# Nanobody substitutions against a TraR/DksA family regulator

The target, a TraR/DksA family transcriptional regulator from Myxococcota: MADKKNTTEASEDLDAFEYEEEAELTREDISRLREKLHAERESVKARIERHMAEAMADTDNLPDEMDIATRQSEQAYILRLADKEKKLLREIDHALGKFERGSYGVCEGTGDPIGLKRLELRPWTRYSIEYKEQLEREKGRHR

The starting nanobody: DVQLQASGGGSVQAGGSLRLSCVASQNVLSLGSSGWYRQVPGSQRERVALIGEVKTLYAGSVEGRFTISRDNAKNSIYLQMNNLKPEDSAVYYCRAVTYRTYWGQGTQVTVSS

Co-folded model of the target and the binder:
Amino acid sequence: MADKKNTTEASEDLDAFEYEEEAELTREDISRLREKLHAERESVKARIERHMAEAMADTDNLPDEMDIATRQSEQAYILRLADKEKKLLREIDHALGKFERGSYGVCEGTGDPIGLKRLELRPWTRYSIEYKEQLEREKGRHR
Amino acid sequence: DVQLQASGGGSVQAGGSLRLSCVASQNVLSLGSSGWYRQVPGSQRERVALIGEVKTLYAGSVEGRFTISRDNAKNSIYLQMNNLKPEDSAVYYCRAVTYRTYWGQGTQVTVSS
């Protein structure tokens, strides 16, 4: 009890080597999140393939110009969805690359840890919640 | 057991220069985010410069005067401090953030008018 209270005081900031024992991400966290990203990557790839196939589906049998125009609008919408999924795939691949660089879980805006809770909800995120809120305040105050 | 060793501090007249070095016992400074922070007694530690995953960033008070650099072969980062001012006097710490956060021991910089 008293030992833990002593280790949580402000003086702990100057004992940098002791912070190593309070890991931001454990080995198990890293393994689980990496697996989750790989699974999400495969899911996104499958959705892209499905949307591309749907957008390219044969329409030779459509009876009139109104049906053809409607189909073209649907194709454009499906391709936009596929484009959004391709952007997500790039974010997932970027996040997977961070494991190789040892930077997974580091906020790209501040250099601080993102935090496990946010990474569990959105493992491909580049930024901490704190940084995202700062950016939104700055956008709301731009003049 | 990762250790960061900061060095290169000292006393200098205003307008002078110093070069800080931070050497890691393992390859943590070439990974993730690395940088320099400084602290005056009684104040919060403030960010001075960052290098790595994020673009190189500087505190506004040091921009144009300080330059952070990295030498991956030597597991080191550096802070070149030019045109030093008395307000730059502080203990300077290096930091690496990977899966864990690592801090170096401080090195004192004292700038006299």
């Amino acid at each position: 009890m008293a030992d833990k209270k002593n280790t949580t005081e402000a003086s702990e900031d100057l004992d940098a080597f002791e912070y190593e024992e309070e890991a931001e991400l454990t080995r198990e966290d890293i393994s689980r999140l990496r697996e989750k990203l790989h699974a999400e990557r495969e899911s996104v790839k499958a959705r892209i393939e499905r949307h591309m196939a749907e957008a390219m589906a044969d329409t030779d049998n459509l009876p009139d110009e109104m049906d053809i125009a409607t189909r073209q609008s649907e194709q454009a919408y499906i391709l936009r969805l596929a484009d959004k999924e391709k952007k997500l795939l790039r974010e997932i691949d970027h996040a997977l690359g961070k494991f190789e660089r040892g930077s997974y879980g580091v906020c790209e805006g501040t250099g601080d840890p993102i935090g496990l809770k946010r990474l569990e909800l959105r493992p491909w995120t580049r930024y901490s919640i704190e940084y995202k809120e700062q950016l939104e305040r700055e956008k709301g105050r731009h003049r | 057991d990762v250790q960061l060793q900061a060095s290169g501090g000292g006393s200098v007249q205003a307008g002078g220069s110093l070069r800080l070095s931070c050497v890691a016992s393992q390859n943590v400074l070439s990974l993730g985010s690395s940088g320099w922070y400084r602290q005056v007694p009684g104040s919060q530690r403030e960010r001075v410069a960052l290098i790595g995953e994020v673009k190189t960033l500087y505190a506004g008070s040091v921009e144009g005067r300080f330059t952070i650099s990295r030498d991956n072969a030597k597991n080191s980062i550096y802070l070149q401090m030019n045109n030093l001012k008395p307000e730059d006097s502080a203990v300077y710490y290096c930091r690496a953030v990977t899966y864990r956060t690592y801090w170096g021991q401080g090195t004192q910089v004292t700038v006299s008018s």

The site is mostly the target's loop from Gly102 to Pro113, along with Ala23 to Leu25 and nearby helical residues such as Ile30 and Arg101. Initially, the binder's Arg47 and Arg95 form salt bridges with target Asp112, its Glu53 pairs with target Arg101, and its Val97 and Tyr99 provide hydrophobic packing. Numbering runs sequentially along each chain, without an antibody scheme.

Every structure and effect here comes from a prediction model, with nothing measured in the lab. Each variant is compared with the parent sequence, meaning the best design so far.

## 1. L50V/R95I

This variant ranks lower, with no reliable pose. In CDR2, Leu50 only brushes the target, but CDR3's Arg95 pairs with target Asp112. Isoleucine cannot form that salt bridge, which may explain the drop.

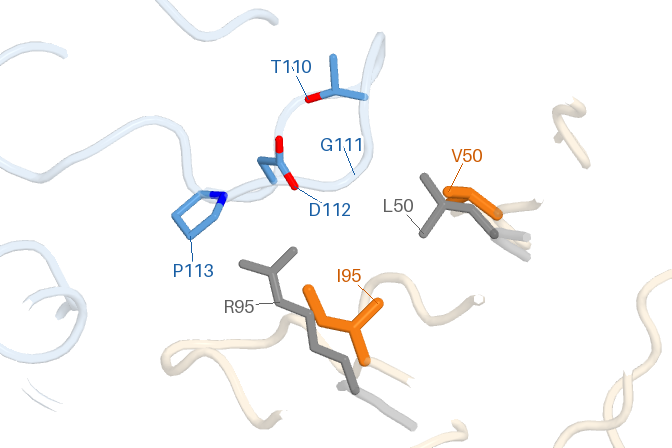
L50V/R95I near target Thr110 to Pro113, with old side chains gray, new ones orange and target residues blue. These views use one predicted model apiece and draw its polar contacts as dashes; the description keeps to bonds found in a majority of the models.

## 2. V54L/T101S

The predicted effect is negative, and the pose becomes uncertain. Binder Val54 only grazes target Glu108, and binder Thr101 grazes target Glu24 and Pro113. Such faint contacts do not explain the result.

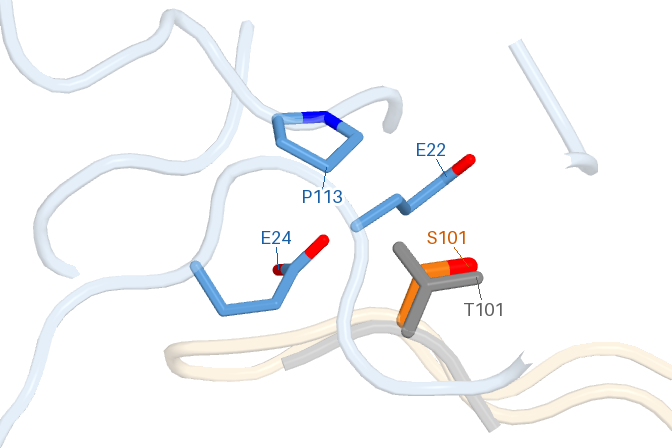
T101S near target Glu22, Glu24 and Pro113.

## 3. L50N/V97F/T98S

The variant is predicted to bind worse and has no convincing placement. Binder Val97 packs against target Val106 and Pro113, while Leu50 and Thr98 contribute little contact. Phenylalanine might disturb that packing, but the three substitutions cannot be separated here.

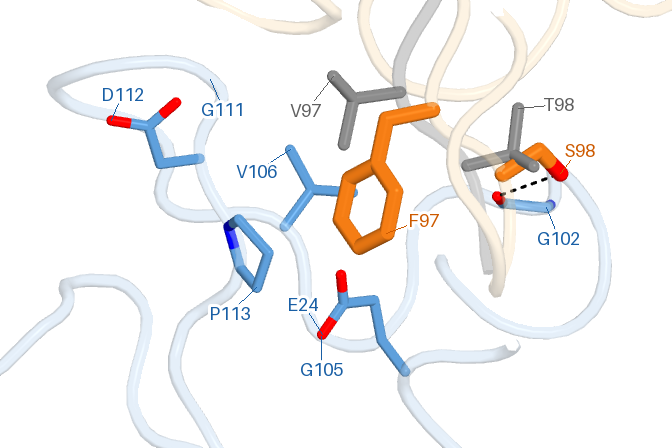
V97F/T98S near target Gly102, Val106 and Pro113.

## 4. T98L/Y99S

The modelled interface deteriorates sharply, leaving no dependable pose. In the parent sequence, Tyr99 packs on target Ile30 and Gly102 and hydrogen-bonds to the backbones of target Leu25 and Phe99. Serine is probably too small to fill its place.

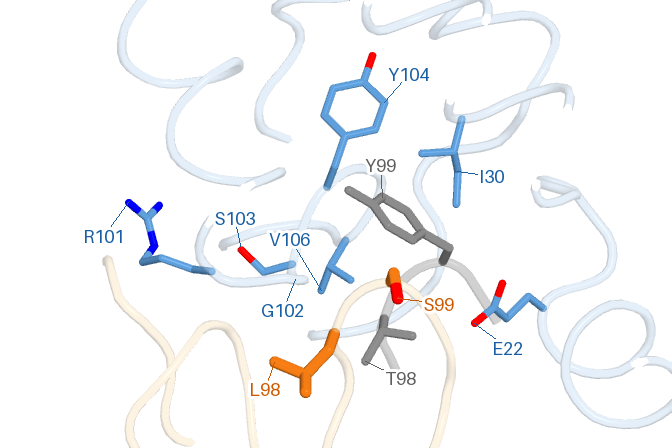
T98L/Y99S near target Ile30, Gly102 and Tyr104.

## 5. L31F/E53P/L57K

This combination ranks far lower and cannot be placed reliably. Proline removes binder Glu53's salt bridge to target Arg101 and its hydrogen bond to Ser103, and may constrain CDR2. Binder Leu31, which also packs on Arg101, changes too, as does the peripheral Leu57.

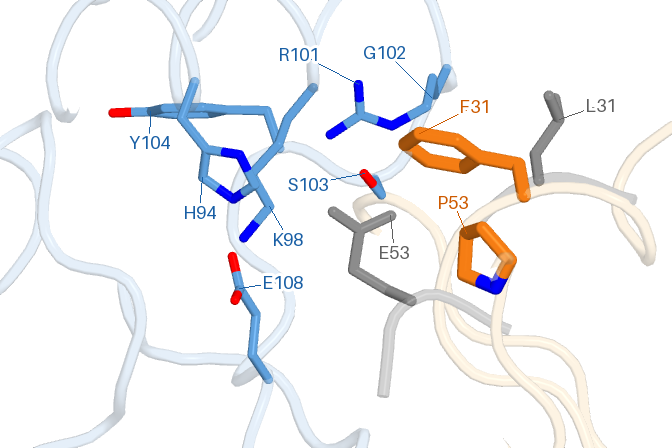
L31F/E53P, laid onto the parent's pose, near target Arg101, Ser103 and Glu108.

## 6. V54A/Y99K/R100T

The predicted effect is strongly negative, again without a settled pose. Binder Val54 and Arg100 make only light contact, so suspicion falls on Y99K, which replaces a ring packed against target Ile30 with a flexible, charged chain.

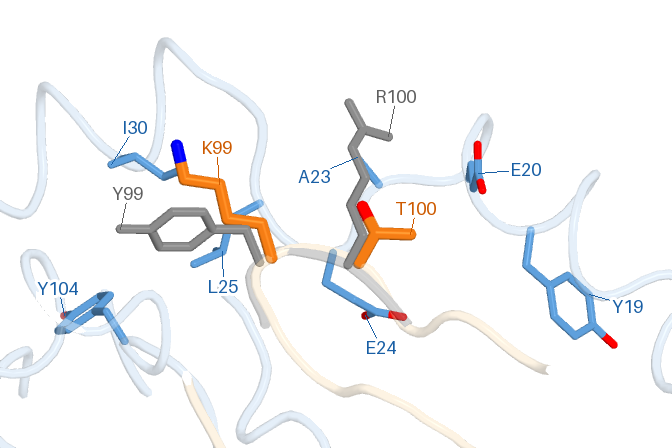
Y99K/R100T, laid onto the parent's pose, near target Glu24, Leu25 and Ile30.

## 7. R95Q/T98V/Y99N

These substitutions are predicted to be very harmful, and no clear pose emerges. The binder gives up both the charge facing target Asp112 and the ring against Ile30. Either loss could matter.

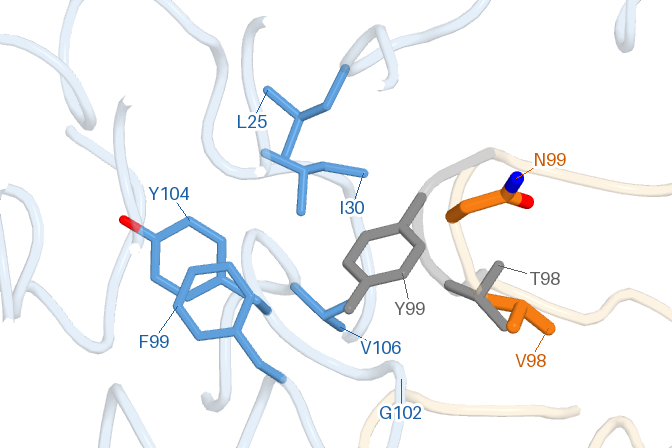
T98V/Y99N, laid onto the parent's pose, near target Leu25, Ile30 and Gly102.

## 8. L50N

The modelled interface improves. Like leucine, binder Asn50 only skims target Thr110 and Gly111, but the pose shifts: binder Ser33 now hydrogen-bonds to the Gly111 backbone, and Lys55 to target Tyr131. The benefit seems indirect, and it suggests that variant 3 suffered from its other substitutions. L50N joins the parent sequence.

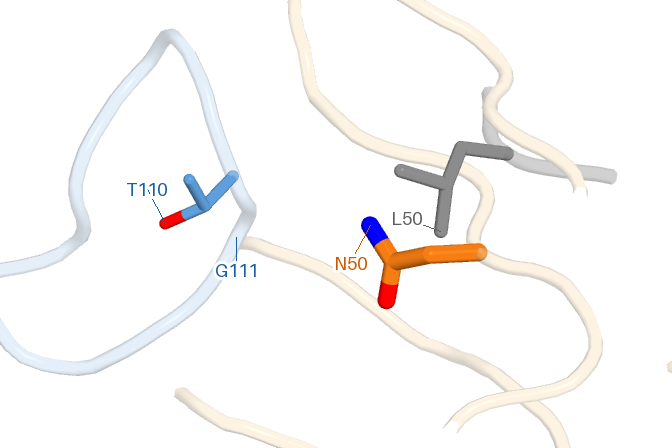
L50N beside target Thr110 and Gly111.

## 9. L31F/K55P/L57I

The variant ranks lower. Binder Phe31 packs more fully on target Arg101 and Gly102, and Ile57 on Thr110, but Pro55 loses lysine's hydrogen bond to target Tyr131. That loss, or a stiffer CDR2, may outweigh the added packing.

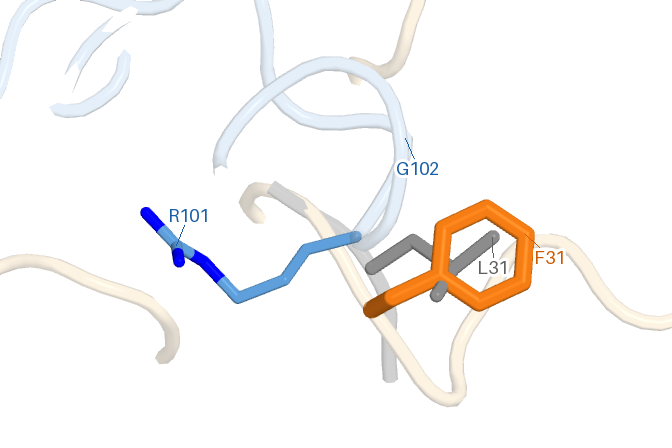
L31F beside target Arg101 and Gly102.

## 10. L31Y/R95K

Predicted binding is much worse, with no trustworthy pose. Lysine keeps the binder's charge but may not reproduce arginine's reach and geometry at target Asp112. The bulkier Tyr31, replacing a leucine that grazes target Arg101, could also be responsible.

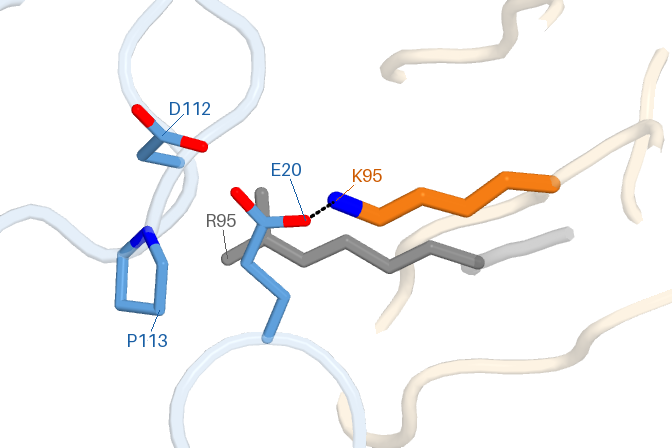
R95K near target Asp112 and Pro113.

## 11. G52T/T56I

The predicted effect is positive. Binder Thr52 hydrogen-bonds to the backbone of target Glu108, where glycine had no steady contact, while position 56 stays off the interface. Binder Asn50 also gains a bond to the target's Thr110 backbone, Lys55 packs on Gly109, and Tyr99 on Leu25. G52T looks the likelier contributor, though it is not tested alone. Both are carried forward.

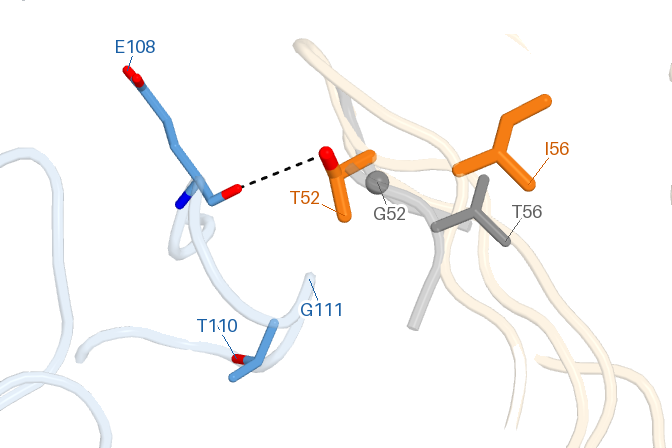
G52T/T56I near target Glu108, Thr110 and Gly111.

## 12. G32N/E53Y

This pair ranks far lower. Binder Tyr53 packs on target His94 and Glu108 and bonds to the Glu108 backbone, but glutamate's links to Arg101 and Ser103 disappear. Binder Asn32 makes only glancing contact, and Tyr99 stops packing on target Leu25. The new contacts apparently do not compensate.

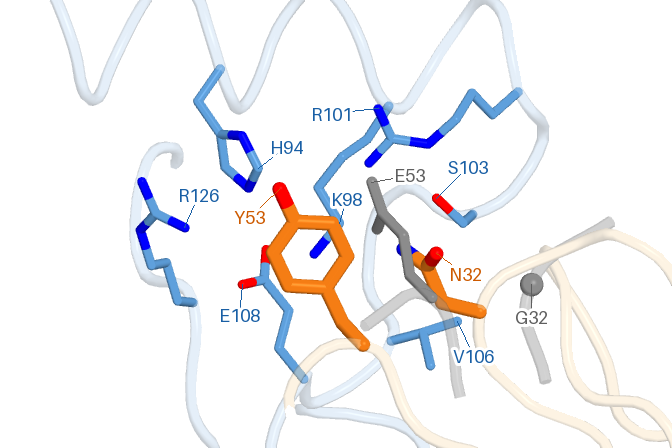
G32N/E53Y near target His94, Arg101, Ser103 and Glu108.

## 13. E53D/V97Y/T98H

The variant is predicted to bind better. The shorter binder Asp53 keeps the links to target Arg101 and Ser103 without glutamate's close approach to the like-charged Glu108. Binder Tyr97 retains packing on target Val106 and Pro113 and reaches Ala23, hydrogen-bonding to its backbone, something the phenylalanine of variant 3 has no hydroxyl for. Binder His98 packs on and bonds to target Gly102, which threonine only brushed.

Framework Tyr37 also gains a bond to target Asp112, although binder Thr52 loses its bond to Glu108. The credit cannot be divided, and all three substitutions enter the parent sequence.

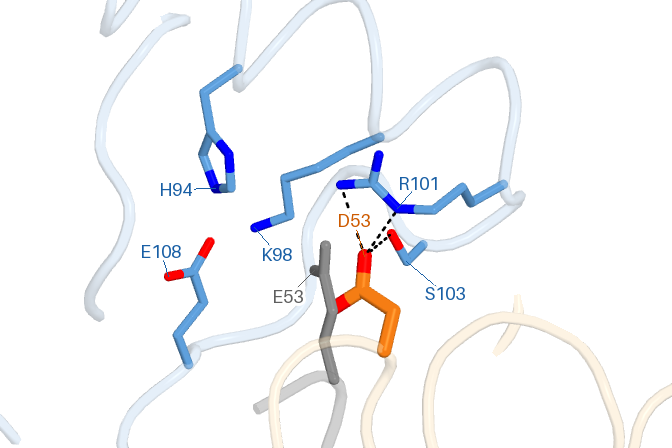
E53D near target Arg101, Ser103 and Glu108.

## 14. S30T/L31K/K55P

The modelled interface deteriorates. Neither Thr30 nor Lys31 in CDR1 holds a steady contact. In a shifted pose, binder Pro55 packs on target Tyr131, Gln134 and Leu135, but binder Arg47 loses a salt bridge to target Glu130, Val54 stops packing on Glu108, and Tyr97 on Ala23. The new patch seems a poor trade.

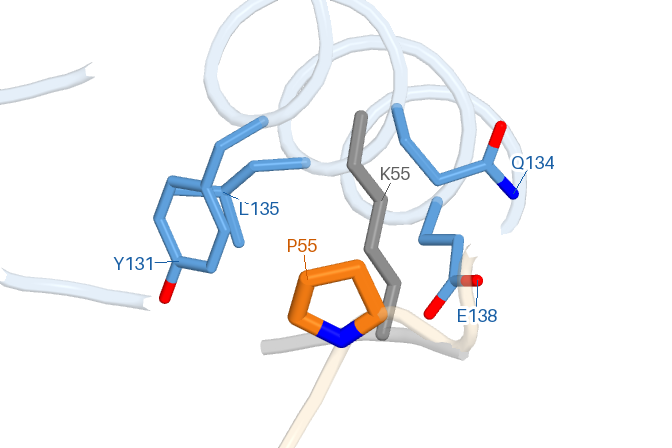
K55P near target Tyr131, Gln134 and Leu135, with the old binder laid onto the new pose.

## 15. L31H/S33R/T52K

The combination is predicted to be very harmful, and the pose is unresolved. Binder Ser33 fits against target Val106 and Gly111 and bonds to the Gly111 backbone, with Thr52 lightly touching the same residues. Two long, charged side chains probably crowd this spot, though L31H may contribute.

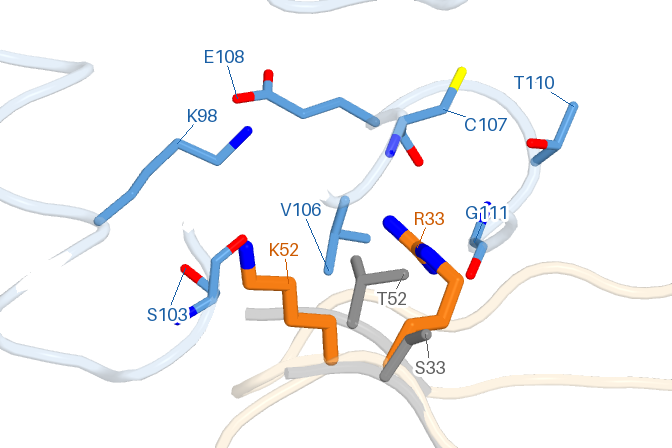
S33R/T52K, laid onto the parent's pose, near target Val106, Glu108 and Gly111.

## 16. V54K/Y97V/H98T

This variant ranks much lower. Reverting binder positions 97 and 98 removes their bonds to target Ala23 and Gly102, while Lys54 trades packing on target Glu108 for a position near the like-charged Arg126. The pose shifts, and a new salt bridge from binder Arg100 to target Glu24 does not rescue it.

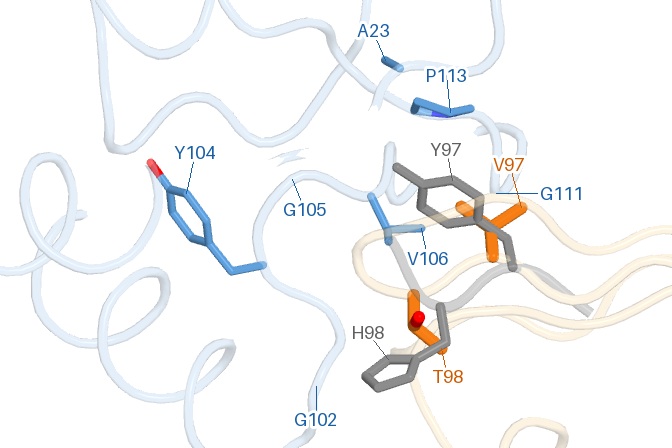
Y97V/H98T near target Ala23, Gly102, Val106 and Pro113.

## 17. S33V

The predicted effect is strongly negative. Binder Val33 still packs on target Val106 but loses the hydrogen bond to Gly111. The pose shifts, breaking binder Gly32's backbone bond to target Gly102 and Arg47's salt bridge to Glu130. This lone substitution suggests that serine's small size and hydroxyl help seat the binder.

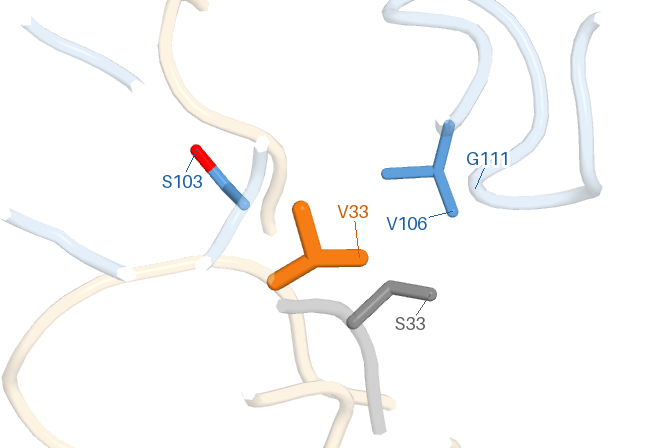
S33V near target Ser103, Val106 and Gly111.

## What the predictions favor

The best design carries L50N/G52T/E53D/T56I/V97Y/T98H and ranks far above the start, with a confidently modelled interface.

Its sequence: DVQLQASGGGSVQAGGSLRLSCVASQNVLSLGSSGWYRQVPGSQRERVANITDVKILYAGSVEGRFTISRDNAKNSIYLQMNNLKPEDSAVYYCRAYHYRTYWGQGTQVTVSS

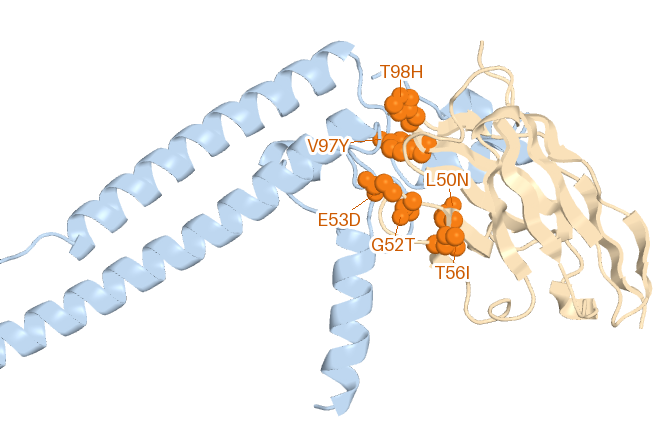
The whole final complex, with the target pale blue, the binder pale orange and side chains that differ from the start as orange spheres.

The predictions favor polar side chains that meet the target's exposed loop backbone: binder Ser33 at Gly111, Asn50 at Thr110 and His98 at Gly102. They also favor matched charges, with binder Arg47 and Arg95 at target Asp112 and a short acid at binder position 53 facing Arg101 and Ser103. In CDR3, tyrosines suit both position 97, against target Ala23, Val106 and Pro113, and position 99, against Leu25, Ile30 and Tyr104.

Avoid bulkier or nonpolar replacements for binder Ser33, and be wary of replacing Arg95 or Tyr99, removing the acid at 53, or putting proline in CDR2. Only positions 33 and 50 are tested alone, so the other preferences are less certain. Across these models, extra packing does not pay when it comes with the loss of established hydrogen bonds or salt bridges.